Q: A proline on a helix of the target sits among the loops of an antibody Fv, and I want to understand the site around it. The target is a YCII-related domain-containing protein from an Actinomycetes bacterium.

Target: MVVTVVLGTYTAPEADVVAGLPAHLVFLEELLADGRLLTGGRNVPGDGSVLVLHGVEPNDALAVLAPDPYVTSGVVRYEVAGAFLPGMLAPGLAEVLGDAS

Starting Fv: VH: DVQLQESGPSLVKPSQTLSLTCSVTGDSVSSGLRSWIRKFPGNRLEYMGYVYDPGLTFYNPSLKSRISITRDTSKNQYYLDLNSVTTEDTATYYCANNQLRYWGQGTLVTVSA VL: DIVLTQSPATLSVTPGNSVSLSCRASQSIGKYFHWYQQKSHESPRLLIKFGTTLESGIPSRFSGSGSGTDFTLSINSVETEDFGMYFCQQYLTMPMTFGGGTKLEIK

Folding the sequences together gives this model.
Amino acid sequence: MVVTVVLGTYTAPEADVVAGLPAHLVFLEELLADGRLLTGGRNVPGDGSVLVLHGVEPNDALAVLAPDPYVTSGVVRYEVAGAFLPGMLAPGLAEVLGDAS
Amino acid sequence: DVQLQESGPSLVKPSQTLSLTCSVTGDSVSSGLRSWIRKFPGNRLEYMGYVYDPGLTFYNPSLKSRISITRDTSKNQYYLDLNSVTTEDTATYYCANNQLRYWGQGTLVTVSA
Amino acid sequence: DIVLTQSPATLSVTPGNSVSLSCRASQSIGKYFHWYQQKSHESPRLLIKFGTTLESGIPSRFSGSGSGTDFTLSINSVETEDFGMYFCQQYLTMPMTFGGGTKLEIK
């Protein structure tokens, strides 16, 4: 299945990021539980985030993320960075992704 | 089988620093929100703050910058320091994970001369 | 801060009857909202998460409804172990805030 990489950019002060973090994490946990989120976290500079989605086409990614409290409150803007079909996999990752190859 | 357990003094004198430890088993303190909450006499709950990862912390402004929440991943513990306490800080203190799914047993801290 | 107002403060019920507890938020919090039970000398126990979702291990006689500003916890056929304190909590924005609680007691 497709893997879609999404970049988040904070569009509000850090205080607003901090204020909304608990609700944002619950939104991400829902995606994690249903298998649409593989991983995510703050980017290295700390001014945004990276989300890695599975089974979400690049053209659907922003709609899937639209209910995120960070999006609805204007804290984050998401942008699709790219998408790929997994071909090169570290040991054990094929089982996590549920790929038949 | 996530368990959280508060430890620390039960009696603290005014103007001292209240220091509490939350020991965590069945989960790693390096992930998720790590929170402190207190319950005053009369059943009023106050959210004190959280630490998440380096650089993301929240402290309730009601505590007027007296609070610090830190963690030690090697011990799987996180900590509350509350400076310059008064009798109004007498409460039962709880640690909790994430969006307060699991809570510790609570520890009563009395601030008295 | 978002104020959560619980009513009633005390609710007396005969075991076997059903009850509803109310929590109202001072502004919309969507479904970013939890219900807890706390018995004497015990830690809070999560009952209903994300407004309406029953927490794993909680009896099905508990249910949550509502979104936005008005939330209800319902207990169908109250059992003797259900007596104690119930409180609501929002986590849409910091600080997290709590309702004042409803004491459920035997009539």
């Amino acid at each position: 299945m497709v893997v879609t990489v999404v970049l988040g950019t904070y569009t509000a002060p850090e205080a607003d990021v901090v204020a909304g973090l608990p609700a944002h994490l619950v939104f991400l946990e829902e995606l994690l539980a249903d298998g649409r989120l593989l991983t995510g976290g703050r980017n290295v500079p700390g001014d945004g985030s990276v989300l890695v989605l599975h089974g979400v086409e690049p053209n659907d990614a922003l709609a899937v993320l639209a209910p995120d409290p960070y999006v609805t409150s204007g804290v984050v803007r998401y942008e699709v960075a790219g998408a790929f079909l997994p071909g090169m996999l570290a040991p054990g990752l094929a089982e996590v992704l549920g790929d038949a190859s | 089988d996530v368990q959280l357990q508060e430890s620390g003094p039960s009696l603290v004198k005014p103007s001292q620093t209240l220091s509490l430890t939350c020991s965590v088993t069945g989960d790693s303190v390096s992930s998720g929100l790590r929170s402190w909450i207190r319950k005053f006499p009369g059943n009023r709950l106050e959210y004190m703050g959280y630490v998440y990862d380096p650089g993301l912390t929240f402290y309730n402004p009601s505590l007027k910058s007296r609070i610090s929440i830190t963690r030690d991943t090697s011990k799987n513990q996180y900590y509350l320091d509350l400076n310059s306490v008064t009798t109004e800080d007498t409460a039962t203190y709880y640690c909790a994970n994430n969006q307060l799914r699991y809570w510790g047993q609570g520890t009563l801290v009395t601030v008295s001369a | 801060d978002i104020v959560l107002t619980q009513s009633p403060a005390t609710l007396s019920v005969t075991p076997g009857n059903s009850v509803s507890l109310s929590c109202r938020a001072s502004q919309s919090i969507g479904k970013y909202f939890h219900w807890y039970q706390q018995k004497s000398h015990e830690s809070p126990r999560l009952l209903i998460k994300f407004g309406t979702t029953l927490e794993s291990g909680i009896p099905s006689r508990f249910s949550g409804s509502g979104s936005g500003t008005d939330f209800t916890l319902s207990i169908n056929s109250v059992e003797t172990e259900d007596f104690g304190m119930y409180f609501c909590q929002q986590y849409l924005t910091m600080p997290m805030t709590f309702g004042g609680g409803t004491k459920l007691e035997i009539k």

How do they meet?

A: That proline, P22, lies against both the heavy chain (HC) and the light chain (LC), along with mostly nonpolar target neighbours such as V18, L21, L25 and V26. Antibody residues carry HC or LC here, unlabelled residues are the target's, and numbering is sequential along each chain. All structures and effects are computed predictions, unconfirmed by experiment. Each trial is compared with the template, the best design so far.

Q: What does HC Y52F do in the first trial?

A: HC Y52 rests against L21 and L25. Predicted affinity is about the same, and the template stays. Phenylalanine touches the same leucines, which suggests that the ring makes the contact and the hydroxyl adds little.

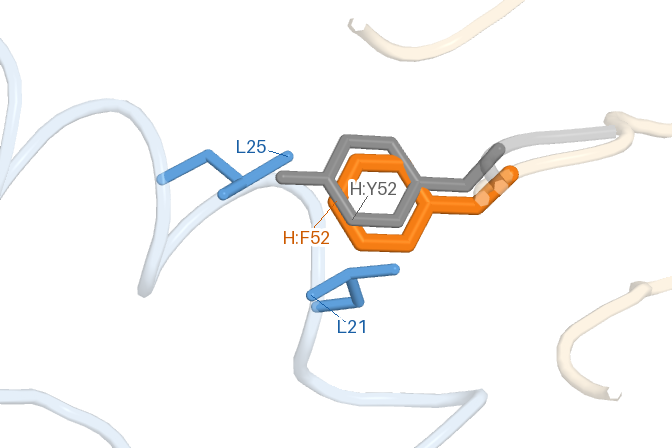
HC Y52F beside L21 and L25, with the old side chain gray, the new one orange and target residues blue. Here and below, any dashes link polar atoms that lie close in one sampled model; a bond that most other predictions lack is treated as absent in the text.

Q: And HC D53Y?

A: HC D53 only grazes R42. The change is expected to make no real difference and is not kept. Tyrosine finds no lasting contact with the target, so its ring apparently goes unused.

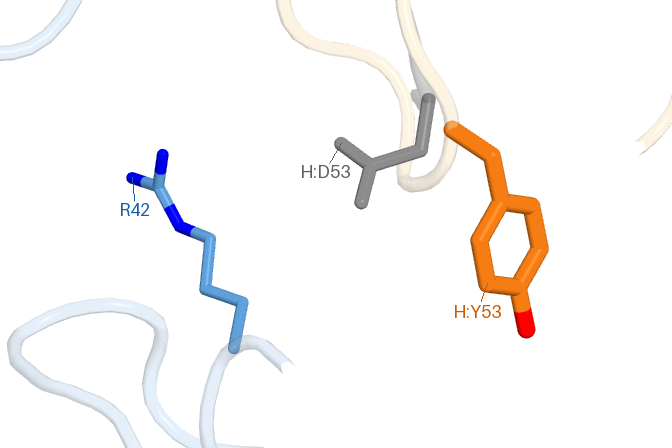
HC D53Y with target R42.

Q: What about HC L56I/F58G with LC L92F?

A: HC L56 lies against R42 and HC F58 against V18, while LC L92 brushes A19, G20 and A23. Predicted affinity decreases, so the set is dropped. HC I56 still meets R42, but HC G58 hardly reaches V18, and LC F92 only skims A23. Hydrogen bonds also rearrange elsewhere. Losing the ring over V18 is a plausible cost, though no change is isolated.

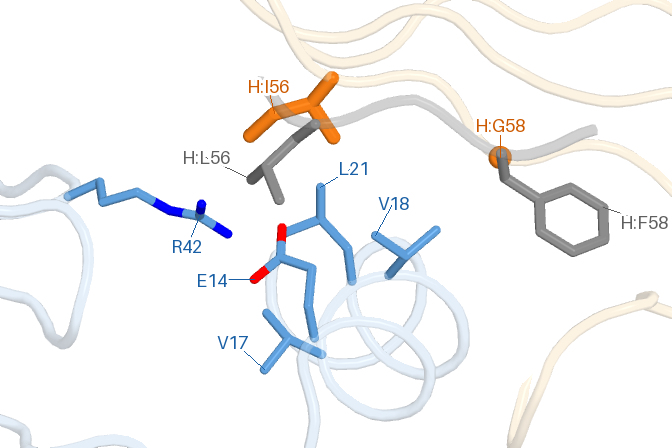
HC L56I/F58G with target E14, V17, V18, L21 and R42.

Q: How does HC L33I fare?

A: HC L33 touches P22 and L25. Predicted affinity holds level, and leucine stays. Isoleucine keeps those partners and also reaches L21, so either aliphatic shape seems to suit this nonpolar patch.

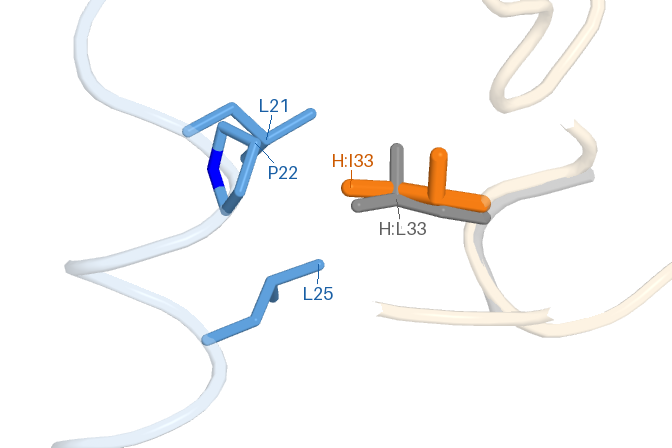
HC L33I with target L21, P22 and L25.

Q: What happens with LC M94A?

A: LC M94 leans on A19 and P22, and its backbone hydrogen-bonds to the backbone of A19. Predicted affinity increases, and this becomes the template. Alanine keeps the bond and the packing at A19 but leaves P22. Nearby, HC Q99 and LC Y91 also let go of P22, while HC N98 gains a hydrogen bond to E29. A backbone bond needs no long side chain, and the smaller residue may let the loops settle more comfortably.

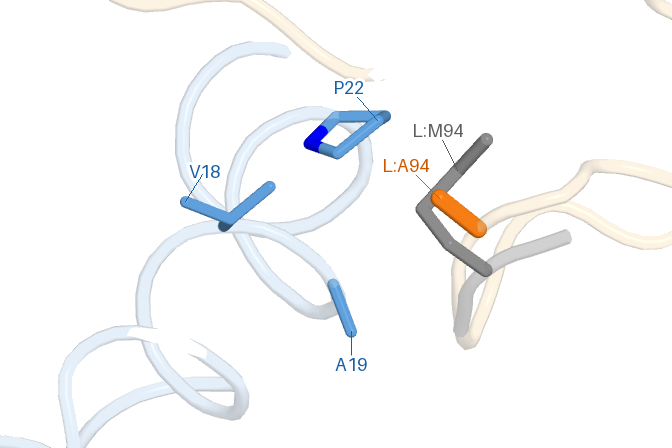
LC M94A with target V18, A19 and P22.

Q: And LC K31R?

A: LC K31 has no stable contact with the target. The change is expected to be neutral and is set aside. Arginine finds no partner either, which is consistent with swapping one positive side chain for another outside the contact area.

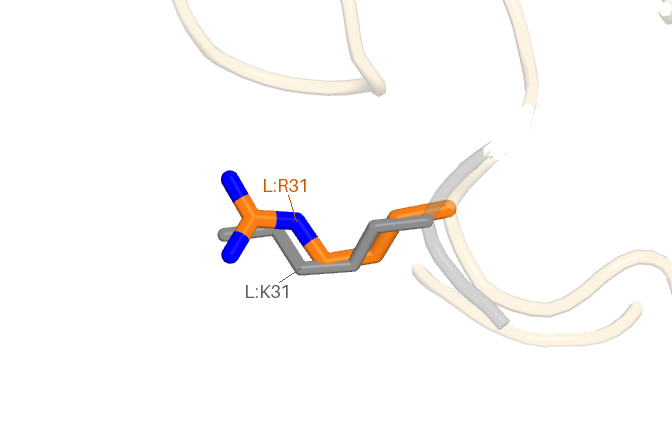
LC K31R, with no target residue near enough to draw.

Q: What does HC R101E do?

A: HC R101 also makes no persistent target contact. Reversing its charge is expected to hurt, so the template keeps arginine. Glutamate has no steady partner either, and the contacts do not explain the loss.

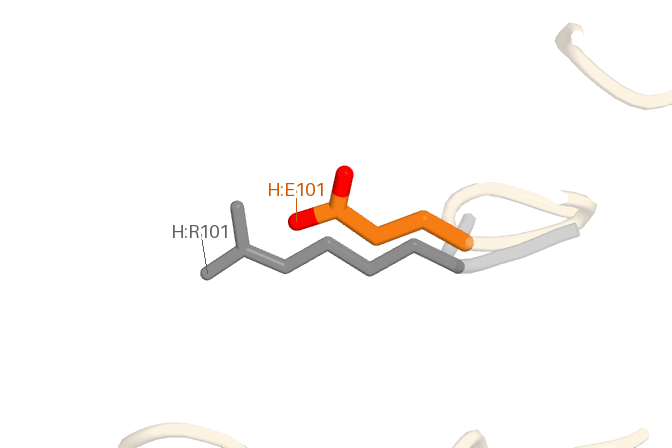
HC R101E, with no target residue within drawing range.

Q: How about HC L33W/Y50F/T57L with LC A94G?

A: In this template HC L33 touches L21, P22 and L25. HC Y50 lies on L21 and P22 and hydrogen-bonds to the backbone of V18, a residue that HC T57 grazes. LC A94 holds A19. Predicted affinity decreases sharply, and nothing is kept.

HC F50 stays against the helix but has no hydroxyl for the bond. HC W33 loses L21, HC L57 still only grazes V18, and LC G94 keeps its backbone bond without packing against A19. The missing hydroxyl is one suspect, but tryptophan's bulk or glycine's flexibility could contribute.

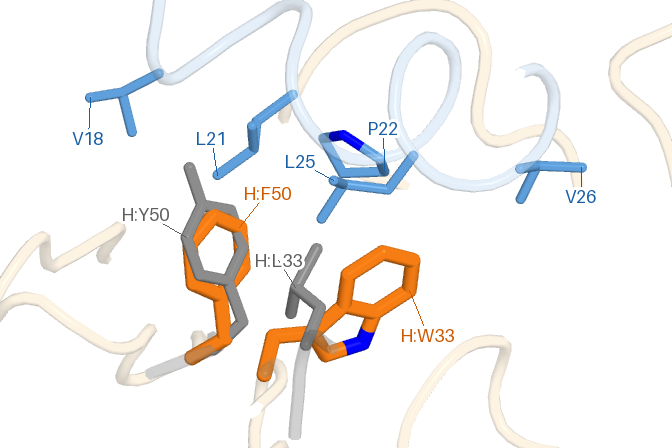
HC L33W/Y50F with target V18, L21, P22, L25 and V26.

Q: What comes of HC D53P/T57F/Q99P?

A: HC D53 now has no regular partner, HC T57 skims V18, and HC Q99 touches V26 and E29, hydrogen-bonding to the latter. Predicted affinity is essentially unchanged, and the template stands. HC P53 and HC F57 remain peripheral, while HC P99 lies against P22 and V26, and HC P54 meets R42. New nonpolar contact may offset the lost hydrogen bond.

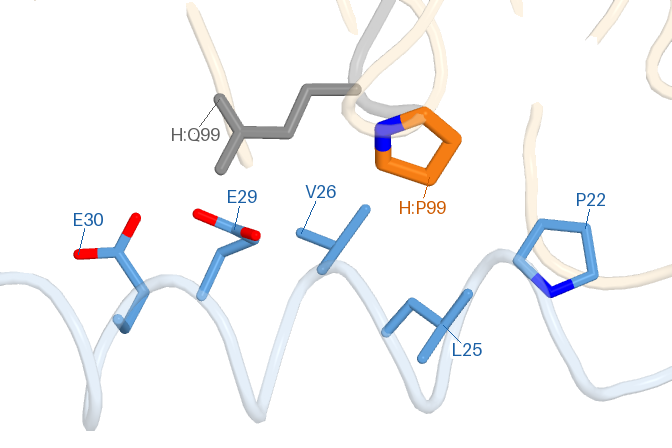
HC Q99P with target P22, L25, V26, E29 and E30.

Q: And HC Y50M?

A: HC Y50 has its ring on L21 and P22 and bonds to the V18 backbone. The change is expected to hurt badly and is discarded. Methionine preserves the packing partners but loses the hydrogen bond. Phenylalanine lacks it too in the earlier combination, so both results point to a need for a hydroxyl held in place by a rigid ring.

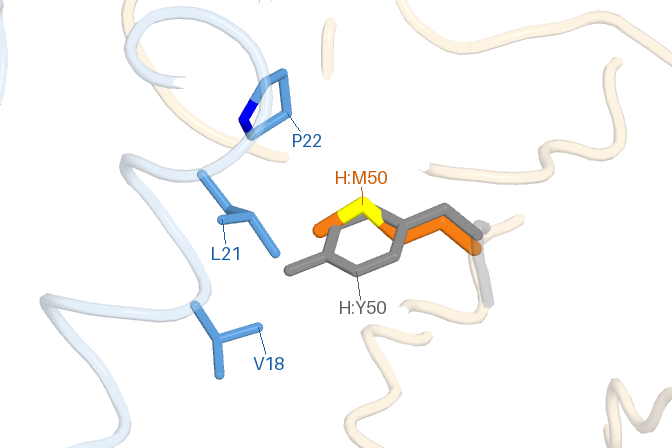
HC Y50M with target V18, L21 and P22.

Q: What does HC T57F do alone?

A: HC T57 is at the very edge of V18. Predicted affinity stays about where it is, and threonine remains. Even the larger phenylalanine scarcely reaches V18, so this side chain probably points away from the interface.

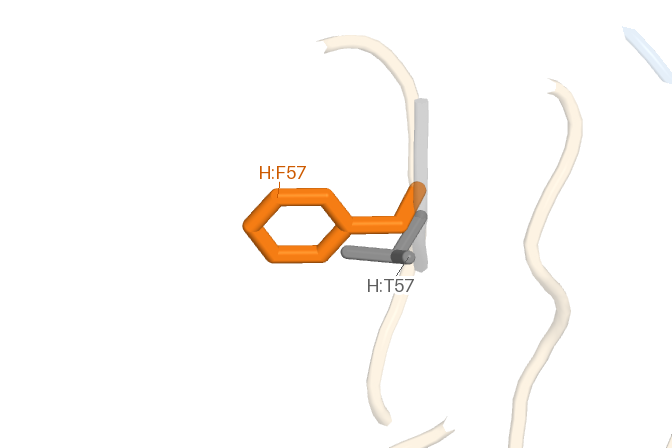
HC T57F, with no target residue close enough to show.

Q: What about HC Q99M with LC Y32L/K49D/A94H?

A: HC Q99 contacts V26 and E29, LC Y32 covers A23 and P69, the framework residue LC K49 brushes E30, and LC A94 sits on A19. There is a large decrease in predicted affinity, and the template is retained. The complex has no reliable modelled arrangement, so new contacts cannot be described. Aspartate near E30 might be repelled, and leucine may cover less than the ring it replaces, but the causes cannot be separated.

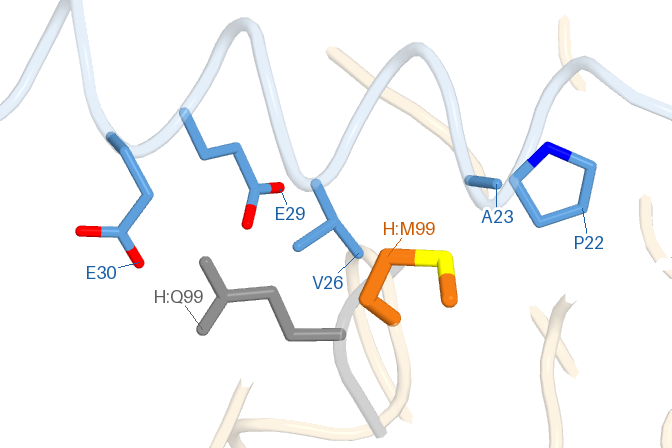
HC Q99M with target P22, A23, V26, E29 and E30.

Q: And HC L33M/Y52I/L56F with LC Y91R?

A: HC L33 and HC Y52 share L21 and L25, with the former also on P22. HC L56 touches V18 and R42, and LC Y91 touches A23 and V26. Together the changes are expected to hurt greatly, and none carries forward. Again the antibody cannot be placed with confidence. Putting arginine's charge against nonpolar residues could be costly, as could reshaping so much of the HC surface at once.

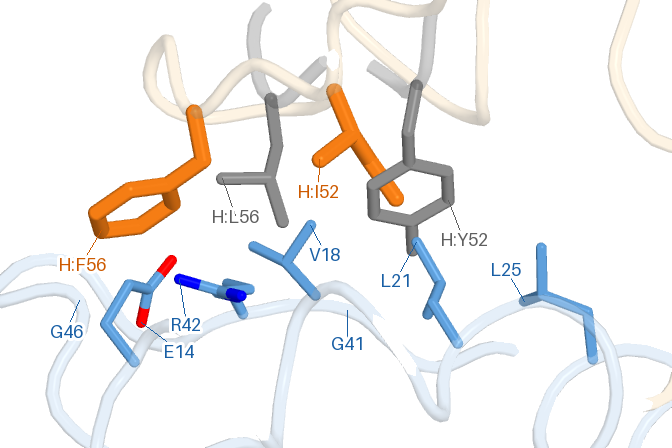
HC Y52I/L56F with target residues including V18, L21, L25 and R42.

Q: How does HC S28N/Q99P/R101E with LC Y91F turn out?

A: HC S28 and HC R101 have no steady target partners. HC Q99 meets V26 and E29, and LC Y91 meets A23 and V26. Predicted affinity increases, and the whole set enters the template.

HC P99 and LC F91 both rest on V26, while HC N28 and HC E101 make no lasting contact. HC N98 trades its bond to E29 for one to the P22 backbone and also lies against that proline, and LC K31 forms a salt bridge with E30. This rearrangement may explain the gain, but no single change can claim it. HC R101E is expected to hurt alone, so its cost is either outweighed or absent here.

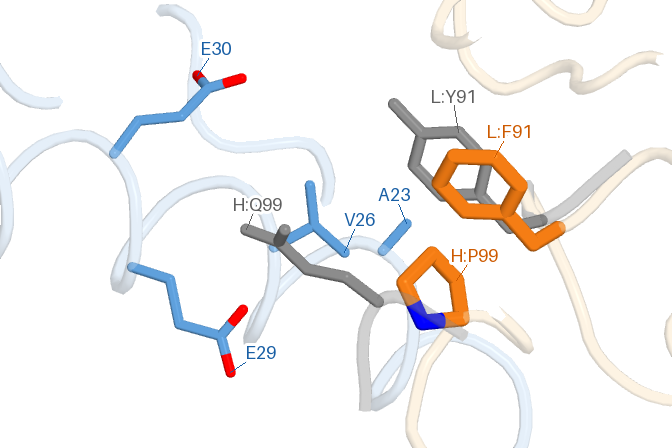
LC Y91F and HC Q99P with target A23, V26, E29 and E30.

Q: What happens with HC Y52T/N98D and LC Y32N?

A: HC Y52 covers L21 and L25, HC N98 bonds to the P22 backbone, and LC Y32 covers A23 and P69. Predicted affinity decreases steeply, leaving the template as it is. No dependable arrangement emerges, so any reason is an inference from chemistry. Aspartate normally cannot donate a hydrogen bond to proline's carbonyl as asparagine can, and the other changes replace broad rings with small polar groups.

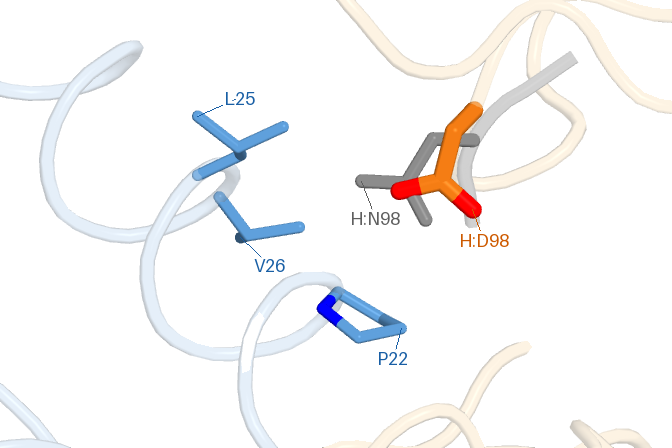
HC N98D with target P22, L25 and V26.

Q: And HC L56I with LC K31R/Y32W?

A: HC L56 touches R42, LC K31 pairs with E30, and LC Y32 lies over A23 and P69. This combination is expected to help and becomes the template. HC I56 shifts to V18 and L21, LC R31 keeps the salt bridge, and LC W32 spans A23, V26, F27 and P69. LC F91 also reaches A23. Tryptophan's wider nonpolar coverage is an attractive explanation, although the trial does not separate it from the other changes.

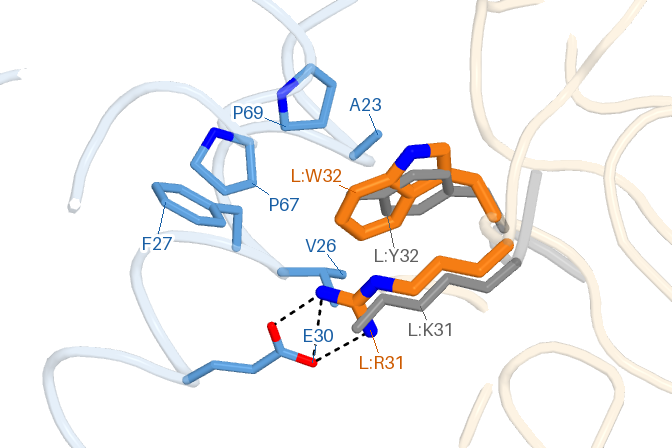
LC K31R/Y32W with target A23, V26, F27, E30, P67 and P69.

Q: Which design is best overall?

A: The template just reached, carrying HC S28N/L56I/Q99P/R101E and LC K31R/Y32W/Y91F/M94A. Its predicted affinity is far above that of the start, and its interface is modelled with confidence.

Final Fv: VH: DVQLQESGPSLVKPSQTLSLTCSVTGDNVSSGLRSWIRKFPGNRLEYMGYVYDPGITFYNPSLKSRISITRDTSKNQYYLDLNSVTTEDTATYYCANNPLEYWGQGTLVTVSA VL: DIVLTQSPATLSVTPGNSVSLSCRASQSIGRWFHWYQQKSHESPRLLIKFGTTLESGIPSRFSGSGSGTDFTLSINSVETEDFGMYFCQQFLTAPMTFGGGTKLEIK

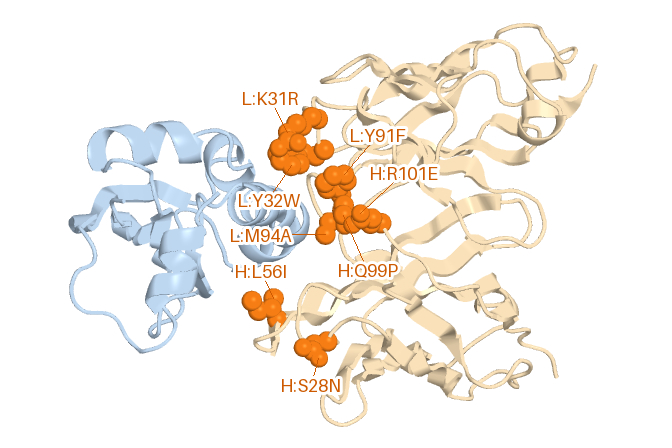
The whole final complex, with the target pale blue, the binder pale orange and side chains that differ from the start as orange spheres.

Q: What does this target want from a binder?

A: The predictions favor nonpolar cover along the helix around P22, anchored by hydrogen bonds to the target backbone. The clearest preference is for HC Y50, which bonds to V18. HC N98 supplies a donor for P22, and the small LC A94 is favored over methionine beside A19.

Around these, aliphatic HC L33 and HC I56 and aromatic HC Y52 and HC F58 cover V18, L21, P22 and L25, with LC M96 also on P22. HC P99 and the rings of LC W32, LC F50 and LC F91 gather around V26, and positive LC R31 pairs with E30, though the changes in this region are favored only in combination.

Conservative changes such as HC L33I and HC Y52F appear tolerated, while larger side chains at HC positions 53 and 57 bring no predicted gain. The predictions argue against replacing HC Y50 and, less certainly, against stripping rings from the interface or putting charge against the helix's nonpolar face.